An exposed leucine on a helix of the target, a zinc ribbon domain-containing protein, lies amid the site covered by a 93-residue minibinder. Around it are other nonpolar side chains, several charged residues and a proline-rich loop.

Target sequence: MTSEAAVPPIEVPCPQCAVPVEPESLRCPSCREDLAALVRLRYAGRIDYNEALAAVRAGDDPSALVLLRRALAAEPGLLPARELLAAVEARLGV

Starting binder sequence: NPPPNTPAGRRQHRLRRFVIMIATYIIEYAPSEEAKRIAREVLEVAGGSEREVMKKLRKLYAALEDDPNYQEAIEELWRQYMGSDFEEALRRN

Predicted starting complex, target first:
Amino acid sequence: MTSEAAVPPIEVPCPQCAVPVEPESLRCPSCREDLAALVRLRYAGRIDYNEALAAVRAGDDPSALVLLRRALAAEPGLLPARELLAAVEARLGV
Amino acid sequence: NPPPNTPAGRRQHRLRRFVIMIATYIIEYAPSEEAKRIAREVLEVAGGSEREVMKKLRKLYAALEDDPNYQEAIEELWRQYMGSDFEEALRRN
């Protein structure tokens, strides 16, 4: 396992149409709804994940734990965050 | 329900679309089973009055207290669809 495992690009399915929101317009290509708020929700989760990585590198597992839980609340399927959370939890004994 | 070709009816249609977008997203992706359960309750009243929807939506918003990114998404989508501040709408209802 590498400390720099790739994360997938942000992809948000339209809640109504199940098709991915267009990355340039932030709209569903089927129903044309503006879903920028949901894309920003996923992006906020990715920011938390990146900060968690920095906390781990600084040896601050308690901060990383909080940030990883927030990141996964926004994006439960983010595999690198799940893996890092498991490692942090193991080190902290939680 | 207000007649569909009136300002009130158009507002109710926008409210229904807002509910569908945010509640469906939360049902699919939120980490809390309680938040998912409440989001289903919100979806069940999507065709109802703004008062009925806001009663359930207040409960959902409160259940997301530990998930501020979700609360912010609710606020942003509300402003987009309804044209007003969500917290002010909570106070009105």

That leucine, Leu41, initially touches binder Tyr25 on helix 1 and binder Tyr70 and Ala73 on helix 4. Each step makes one mutation in the parent, meaning the best design so far. All structures and outcomes are computed, with a predicted interface score deciding each comparison in place of an experiment.

## Step 1: Position 25

The mutation p.Tyr25Phe, in helix 1, is predicted to stabilize the complex. Tyrosine rests against target Pro15, Leu38 and Leu41 and hydrogen-bonds to Arg42. Phenylalanine keeps both leucines, leaves Pro15 and packs against Arg42. Elsewhere, binder Tyr29 gains contact with target Arg42, while binder Pro31 and Tyr70 lose target Ala73. A plain aromatic ring may suit this largely nonpolar patch better, and Phe25 is carried forward.

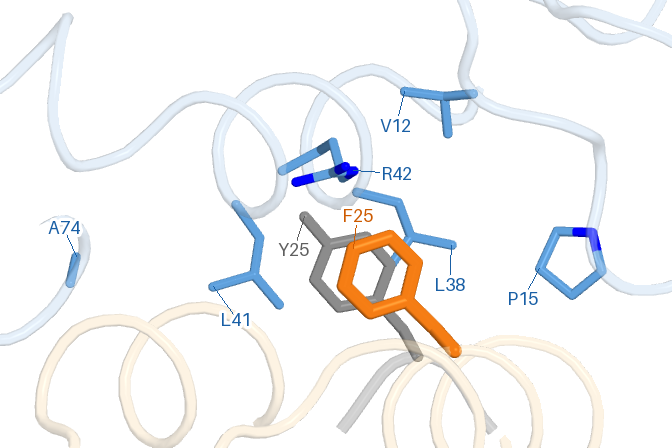
The p.Tyr25Phe site, with the old side chain gray, the new one orange, and target residues including Leu38, Leu41 and Arg42 blue. In every panel, a dashed line is a polar contact in that particular model; the discussion ignores those that don't recur across predictions.

## Step 2: Position 22

With p.Ile22Met, also in helix 1, the design is superior by the score. Isoleucine only grazes target Leu38, methionine has no consistent partner, and binder Asn69 loses its packing against target Ala44. These contacts do not explain the gain. Met22 joins Phe25 in the parent.

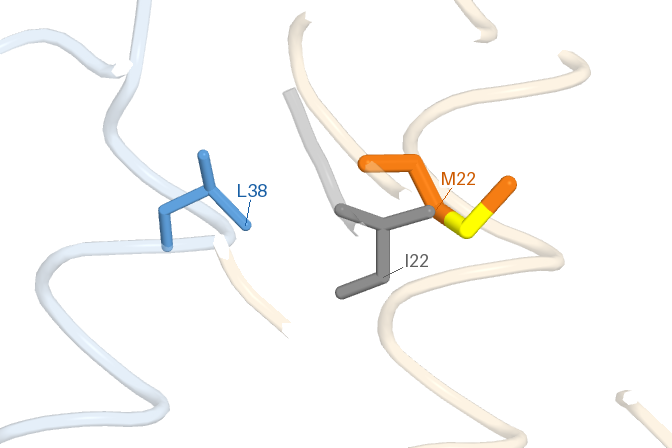
The mutation p.Ile22Met beside target Leu38.

## Step 3: Position 77

The predicted effect of p.Leu77Lys, in helix 4, is strongly negative. Leucine covers target Ala37 and Leu38. Lysine keeps Ala37 but trades Leu38 for a salt bridge to Glu33 and a hydrogen bond to the Asp34 backbone. The binder shifts: its Met22 reaches target Leu38, but its Met21 loses target Cys14 and Gln16, and its Arg17 stops packing against target Glu33. The polar bonds apparently cannot repay the disrupted packing, so Leu77 stays.

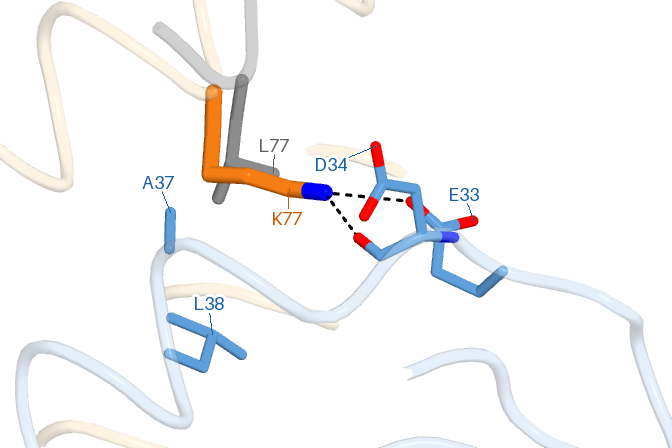
View of p.Leu77Lys with target Glu33, Asp34, Ala37 and Leu38.

## Step 4: Position 76

One residue earlier, p.Glu76Ile is far inferior by the score. Both side chains touch target Ala37, but only glutamate forms a salt bridge with target Arg40. Losing that charge pair is the likely cost, and the parent is retained.

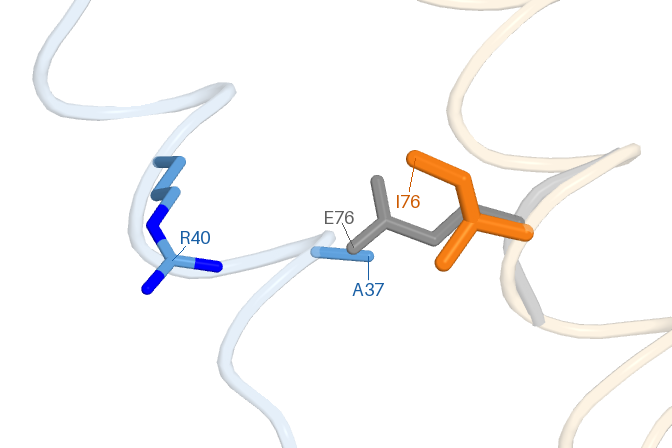
The mutation p.Glu76Ile near target Ala37 and Arg40.

## Step 5: Position 69

In helix 4, p.Asn69Tyr is predicted to destabilize the complex. The parent's asparagine just brushes target Leu41 and Ala44, whereas tyrosine lies against Ala44 and Asp48 and hydrogen-bonds to Asp48 and Arg70. The added contacts leave the decline unexplained, and the mutation is dropped.

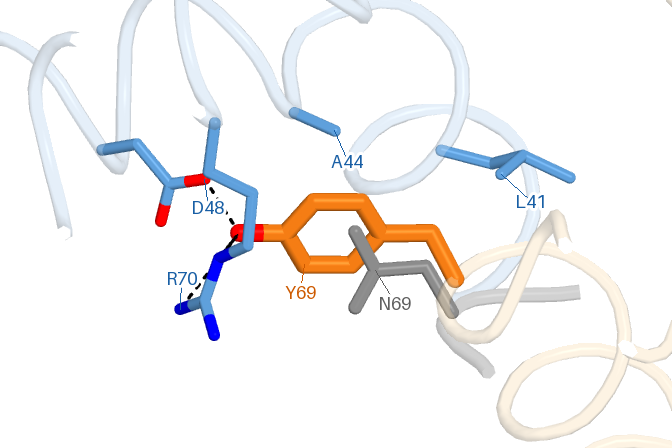
Target Leu41, Ala44, Asp48 and Arg70 around p.Asn69Tyr.

## Step 6: Position 80

Farther along helix 4, p.Gln80Lys has a negative predicted effect. Glutamine hydrogen-bonds to the backbone of target Asp34; lysine instead contacts that residue and forms a salt bridge with it. Charged groups are costly to remove from water, so the new pair may be worth less than the backbone bond. Gln80 remains.

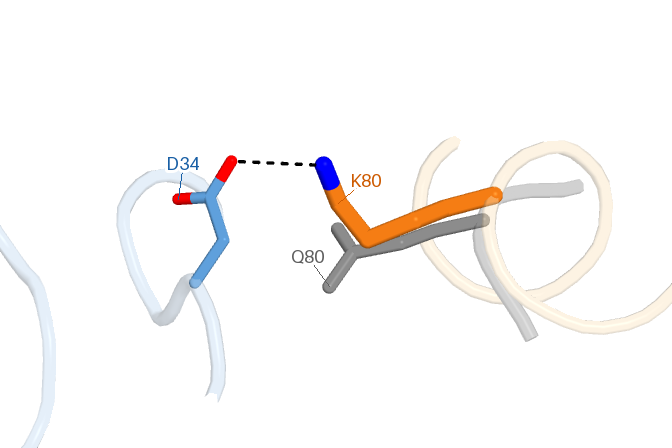
Close-up of p.Gln80Lys and target Asp34.

## Step 7: Position 70

The helix 4 mutation p.Tyr70Glu is predicted to destabilize the complex greatly. Tyrosine sits against target Leu41, but with glutamate the binder cannot be placed reliably, so its new contacts are unknown. A carboxylate is probably a poor replacement for a ring beside leucine. The parent stands.

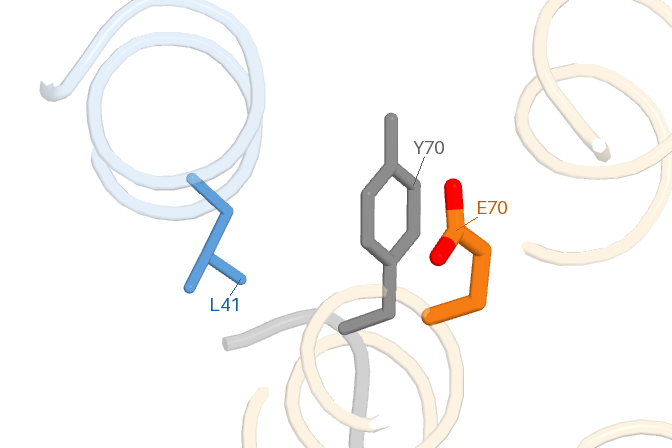
The mutation p.Tyr70Glu with target Leu41.

## Step 8: Position 69

The variant carrying p.Asn69Thr is inferior by the score. Threonine keeps asparagine's faint contact with target Leu41 and loses the one with Ala44. So small a difference offers little explanation, and Asn69 is kept.

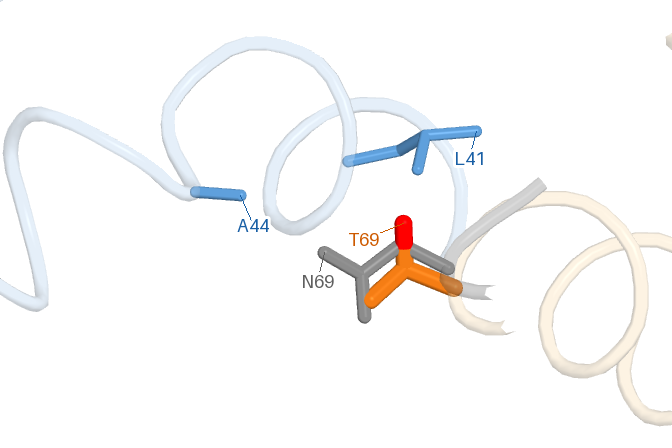
View of p.Asn69Thr with target Leu41 and Ala44.

## Step 9: Position 29

For p.Tyr29Asp, in helix 1, the predicted effect is large and negative. Tyrosine leans on target Arg42; aspartate maintains contact and adds a salt bridge. A broad ring may cover the long arginine side chain in a way that a short acid cannot, despite its complementary charge. Tyr29 stays.

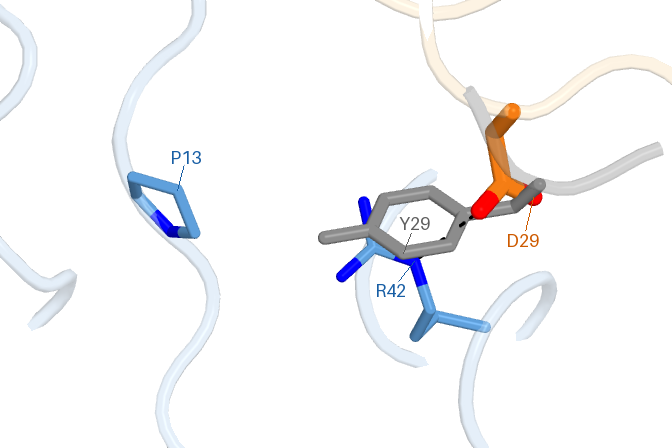
Target Pro13 and Arg42 near p.Tyr29Asp.

## Step 10: Position 76

Introducing p.Glu76Leu is predicted to destabilize the complex severely. Leucine loses the salt bridge to target Arg40 and scarcely reaches Ala37. Two nonpolar replacements now give similar results, which supports the inference that the charge matters. The parent keeps Glu76.

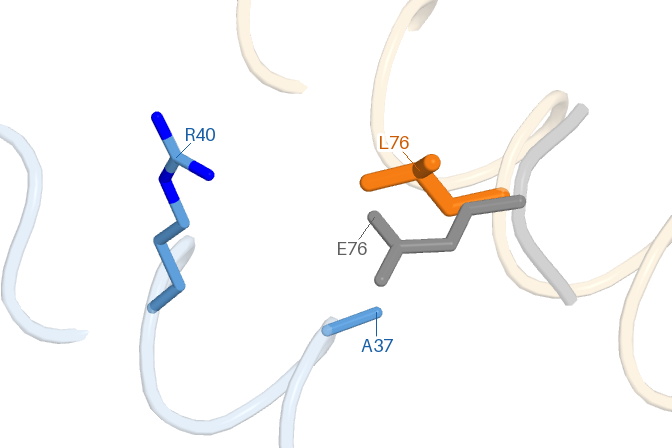
Close-up of p.Glu76Leu with target Ala37 and Arg40.

## Step 11: Position 70

By the score, p.Tyr70Gln is far inferior to the parent. The ring that meets target Leu41 is gone, and no dependable arrangement of the complex emerges. Because glutamine is neutral, charge alone is unlikely to account for the earlier glutamate result. The mutation is discarded.

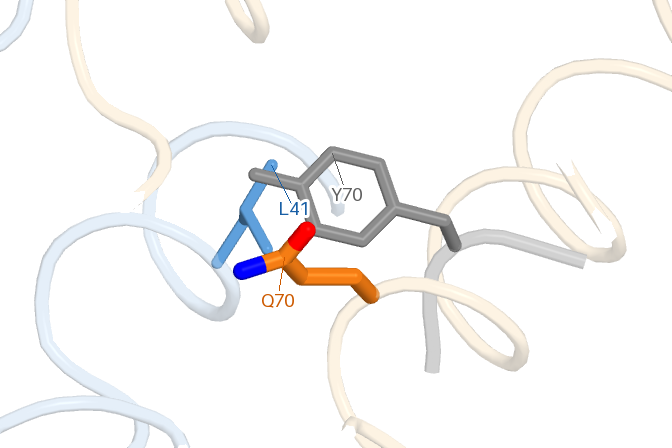
The mutation p.Tyr70Gln shown with target Leu41.

## Step 12: Position 80

The mutation p.Gln80Arg has a strongly negative predicted effect. Like lysine, arginine exchanges the hydrogen bond to the target Asp34 backbone for packing and a salt bridge with that residue. Both results suggest that the backbone bond is valuable, or that positive charge fits poorly here. The parent is unchanged.

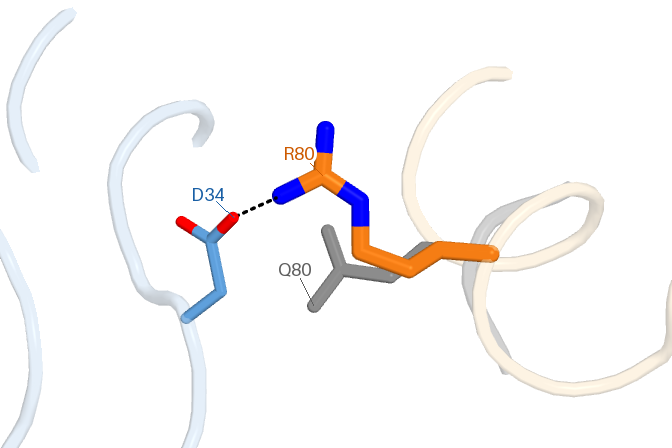
Target Asp34 beside p.Gln80Arg.

## Step 13: Position 70

With p.Tyr70Phe, the design is far inferior by the score. Phenylalanine contacts target Leu41 as tyrosine does, and binder Gln80 gains packing against target Asp34. The hydroxyl therefore seems important, although it makes no hydrogen bond to the target in the parent and the contacts do not reveal its role. Tyr70 is retained.

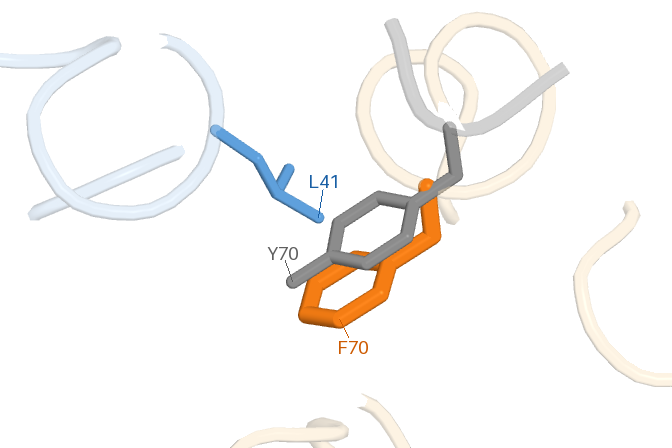
View of p.Tyr70Phe and target Leu41.

## Step 14: Position 80

The predicted effect of p.Gln80Tyr is roughly neutral. Tyrosine preserves the bond to the target Asp34 backbone, packs against that residue and adds a hydrogen bond to target Glu33. This fits the idea that the backbone bond counts for more than the extra contacts. With no clear gain, Gln80 remains.

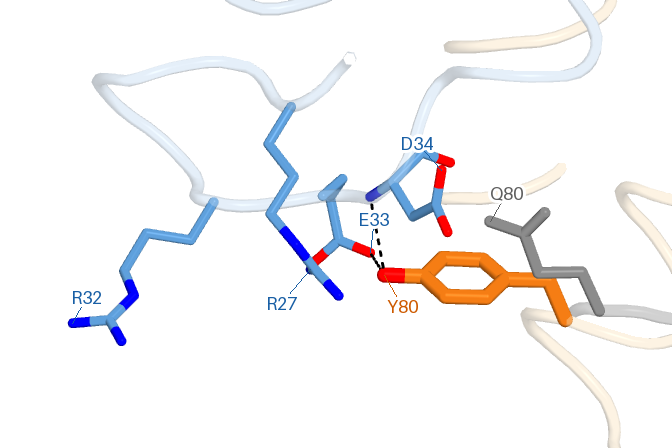
The mutation p.Gln80Tyr among target Arg27, Arg32, Glu33 and Asp34.

## Step 15: Position 69

The mutation p.Asn69Ile is predicted to destabilize the complex greatly. Isoleucine settles against target Leu41, where asparagine only skims Leu41 and Ala44. All three replacements tried here fall short, perhaps because a small polar amide suits the beginning of helix 4. Asn69 stays.

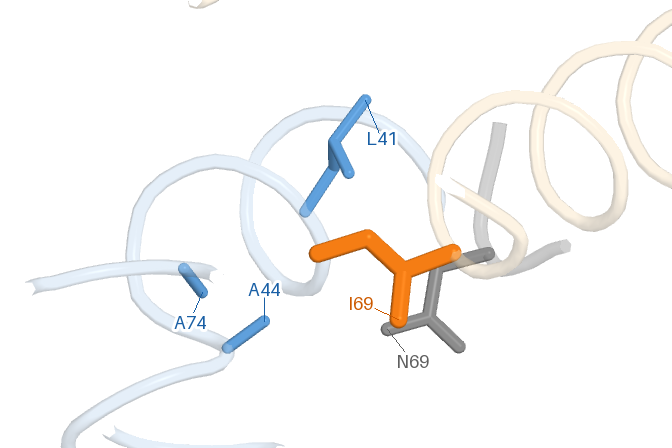
Target Leu41, Ala44 and Ala74 around p.Asn69Ile.

## Step 16: Position 67

In the loop before helix 4, p.Asp67Ile is far superior by the score. Aspartate has no lasting target contact, whereas isoleucine covers target Ala73 and Ala74. Binder Pro31 also gains target Ala74 and Pro76, and binder Asn69 regains target Ala44, although binder Arg17 loses its packing against target Glu33. The hydrophobic side chain plausibly extends the interface over the alanine methyl groups. Ile67 is kept.

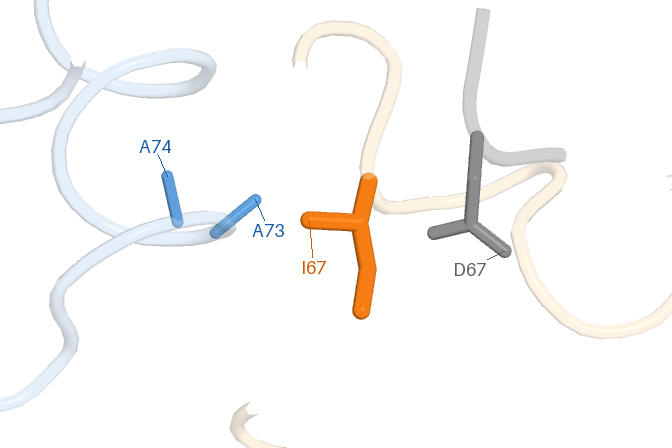
Close-up of p.Asp67Ile with target Ala73 and Ala74.

## What the target favors

The best design carries p.Ile22Met + p.Tyr25Phe + p.Asp67Ile. It is far superior to the start by the score, and its interface is predicted with confidence.

Final binder sequence: NPPPNTPAGRRQHRLRRFVIMMATFIIEYAPSEEAKRIAREVLEVAGGSEREVMKKLRKLYAALEDIPNYQEAIEELWRQYMGSDFEEALRRN

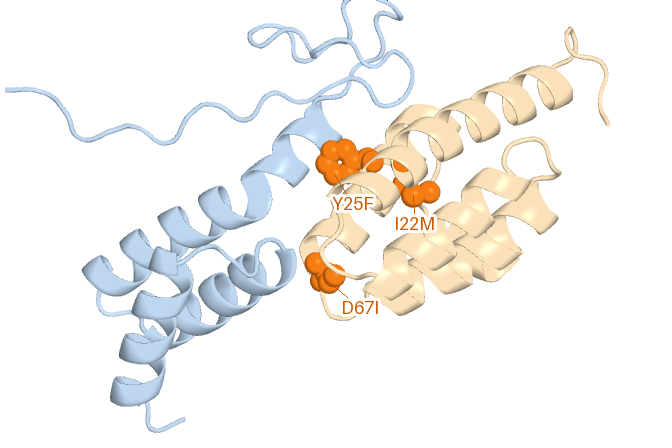
The whole final complex, with the target pale blue, the binder pale orange and side chains that differ from the start as orange spheres.

The predictions favor nonpolar coverage of the target's helices: binder Phe25 against Leu38, Leu41 and Arg42, binder Leu77 against Ala37 and Leu38, and binder Ile67 against Ala73 and Ala74. They also favor tyrosine at binder positions 29 and 70 and, for unclear reasons, methionine at 22. Binder Met21 covers the target loop around Pro15, though no step tests it.

Among the binder's polar positions, the predictions favor glutamate at 76 to pair with target Arg40, glutamine or tyrosine at 80 to bond with the target Asp34 backbone, and asparagine at 69, which in the final model hydrogen-bonds to target Asp48 and Arg70. They disfavor positive charge at 77 or 80, aspartate at 29, nonpolar residues at 76 and even phenylalanine at 70. On this surface, a new salt bridge is not expected to repay the loss of good packing or a backbone hydrogen bond.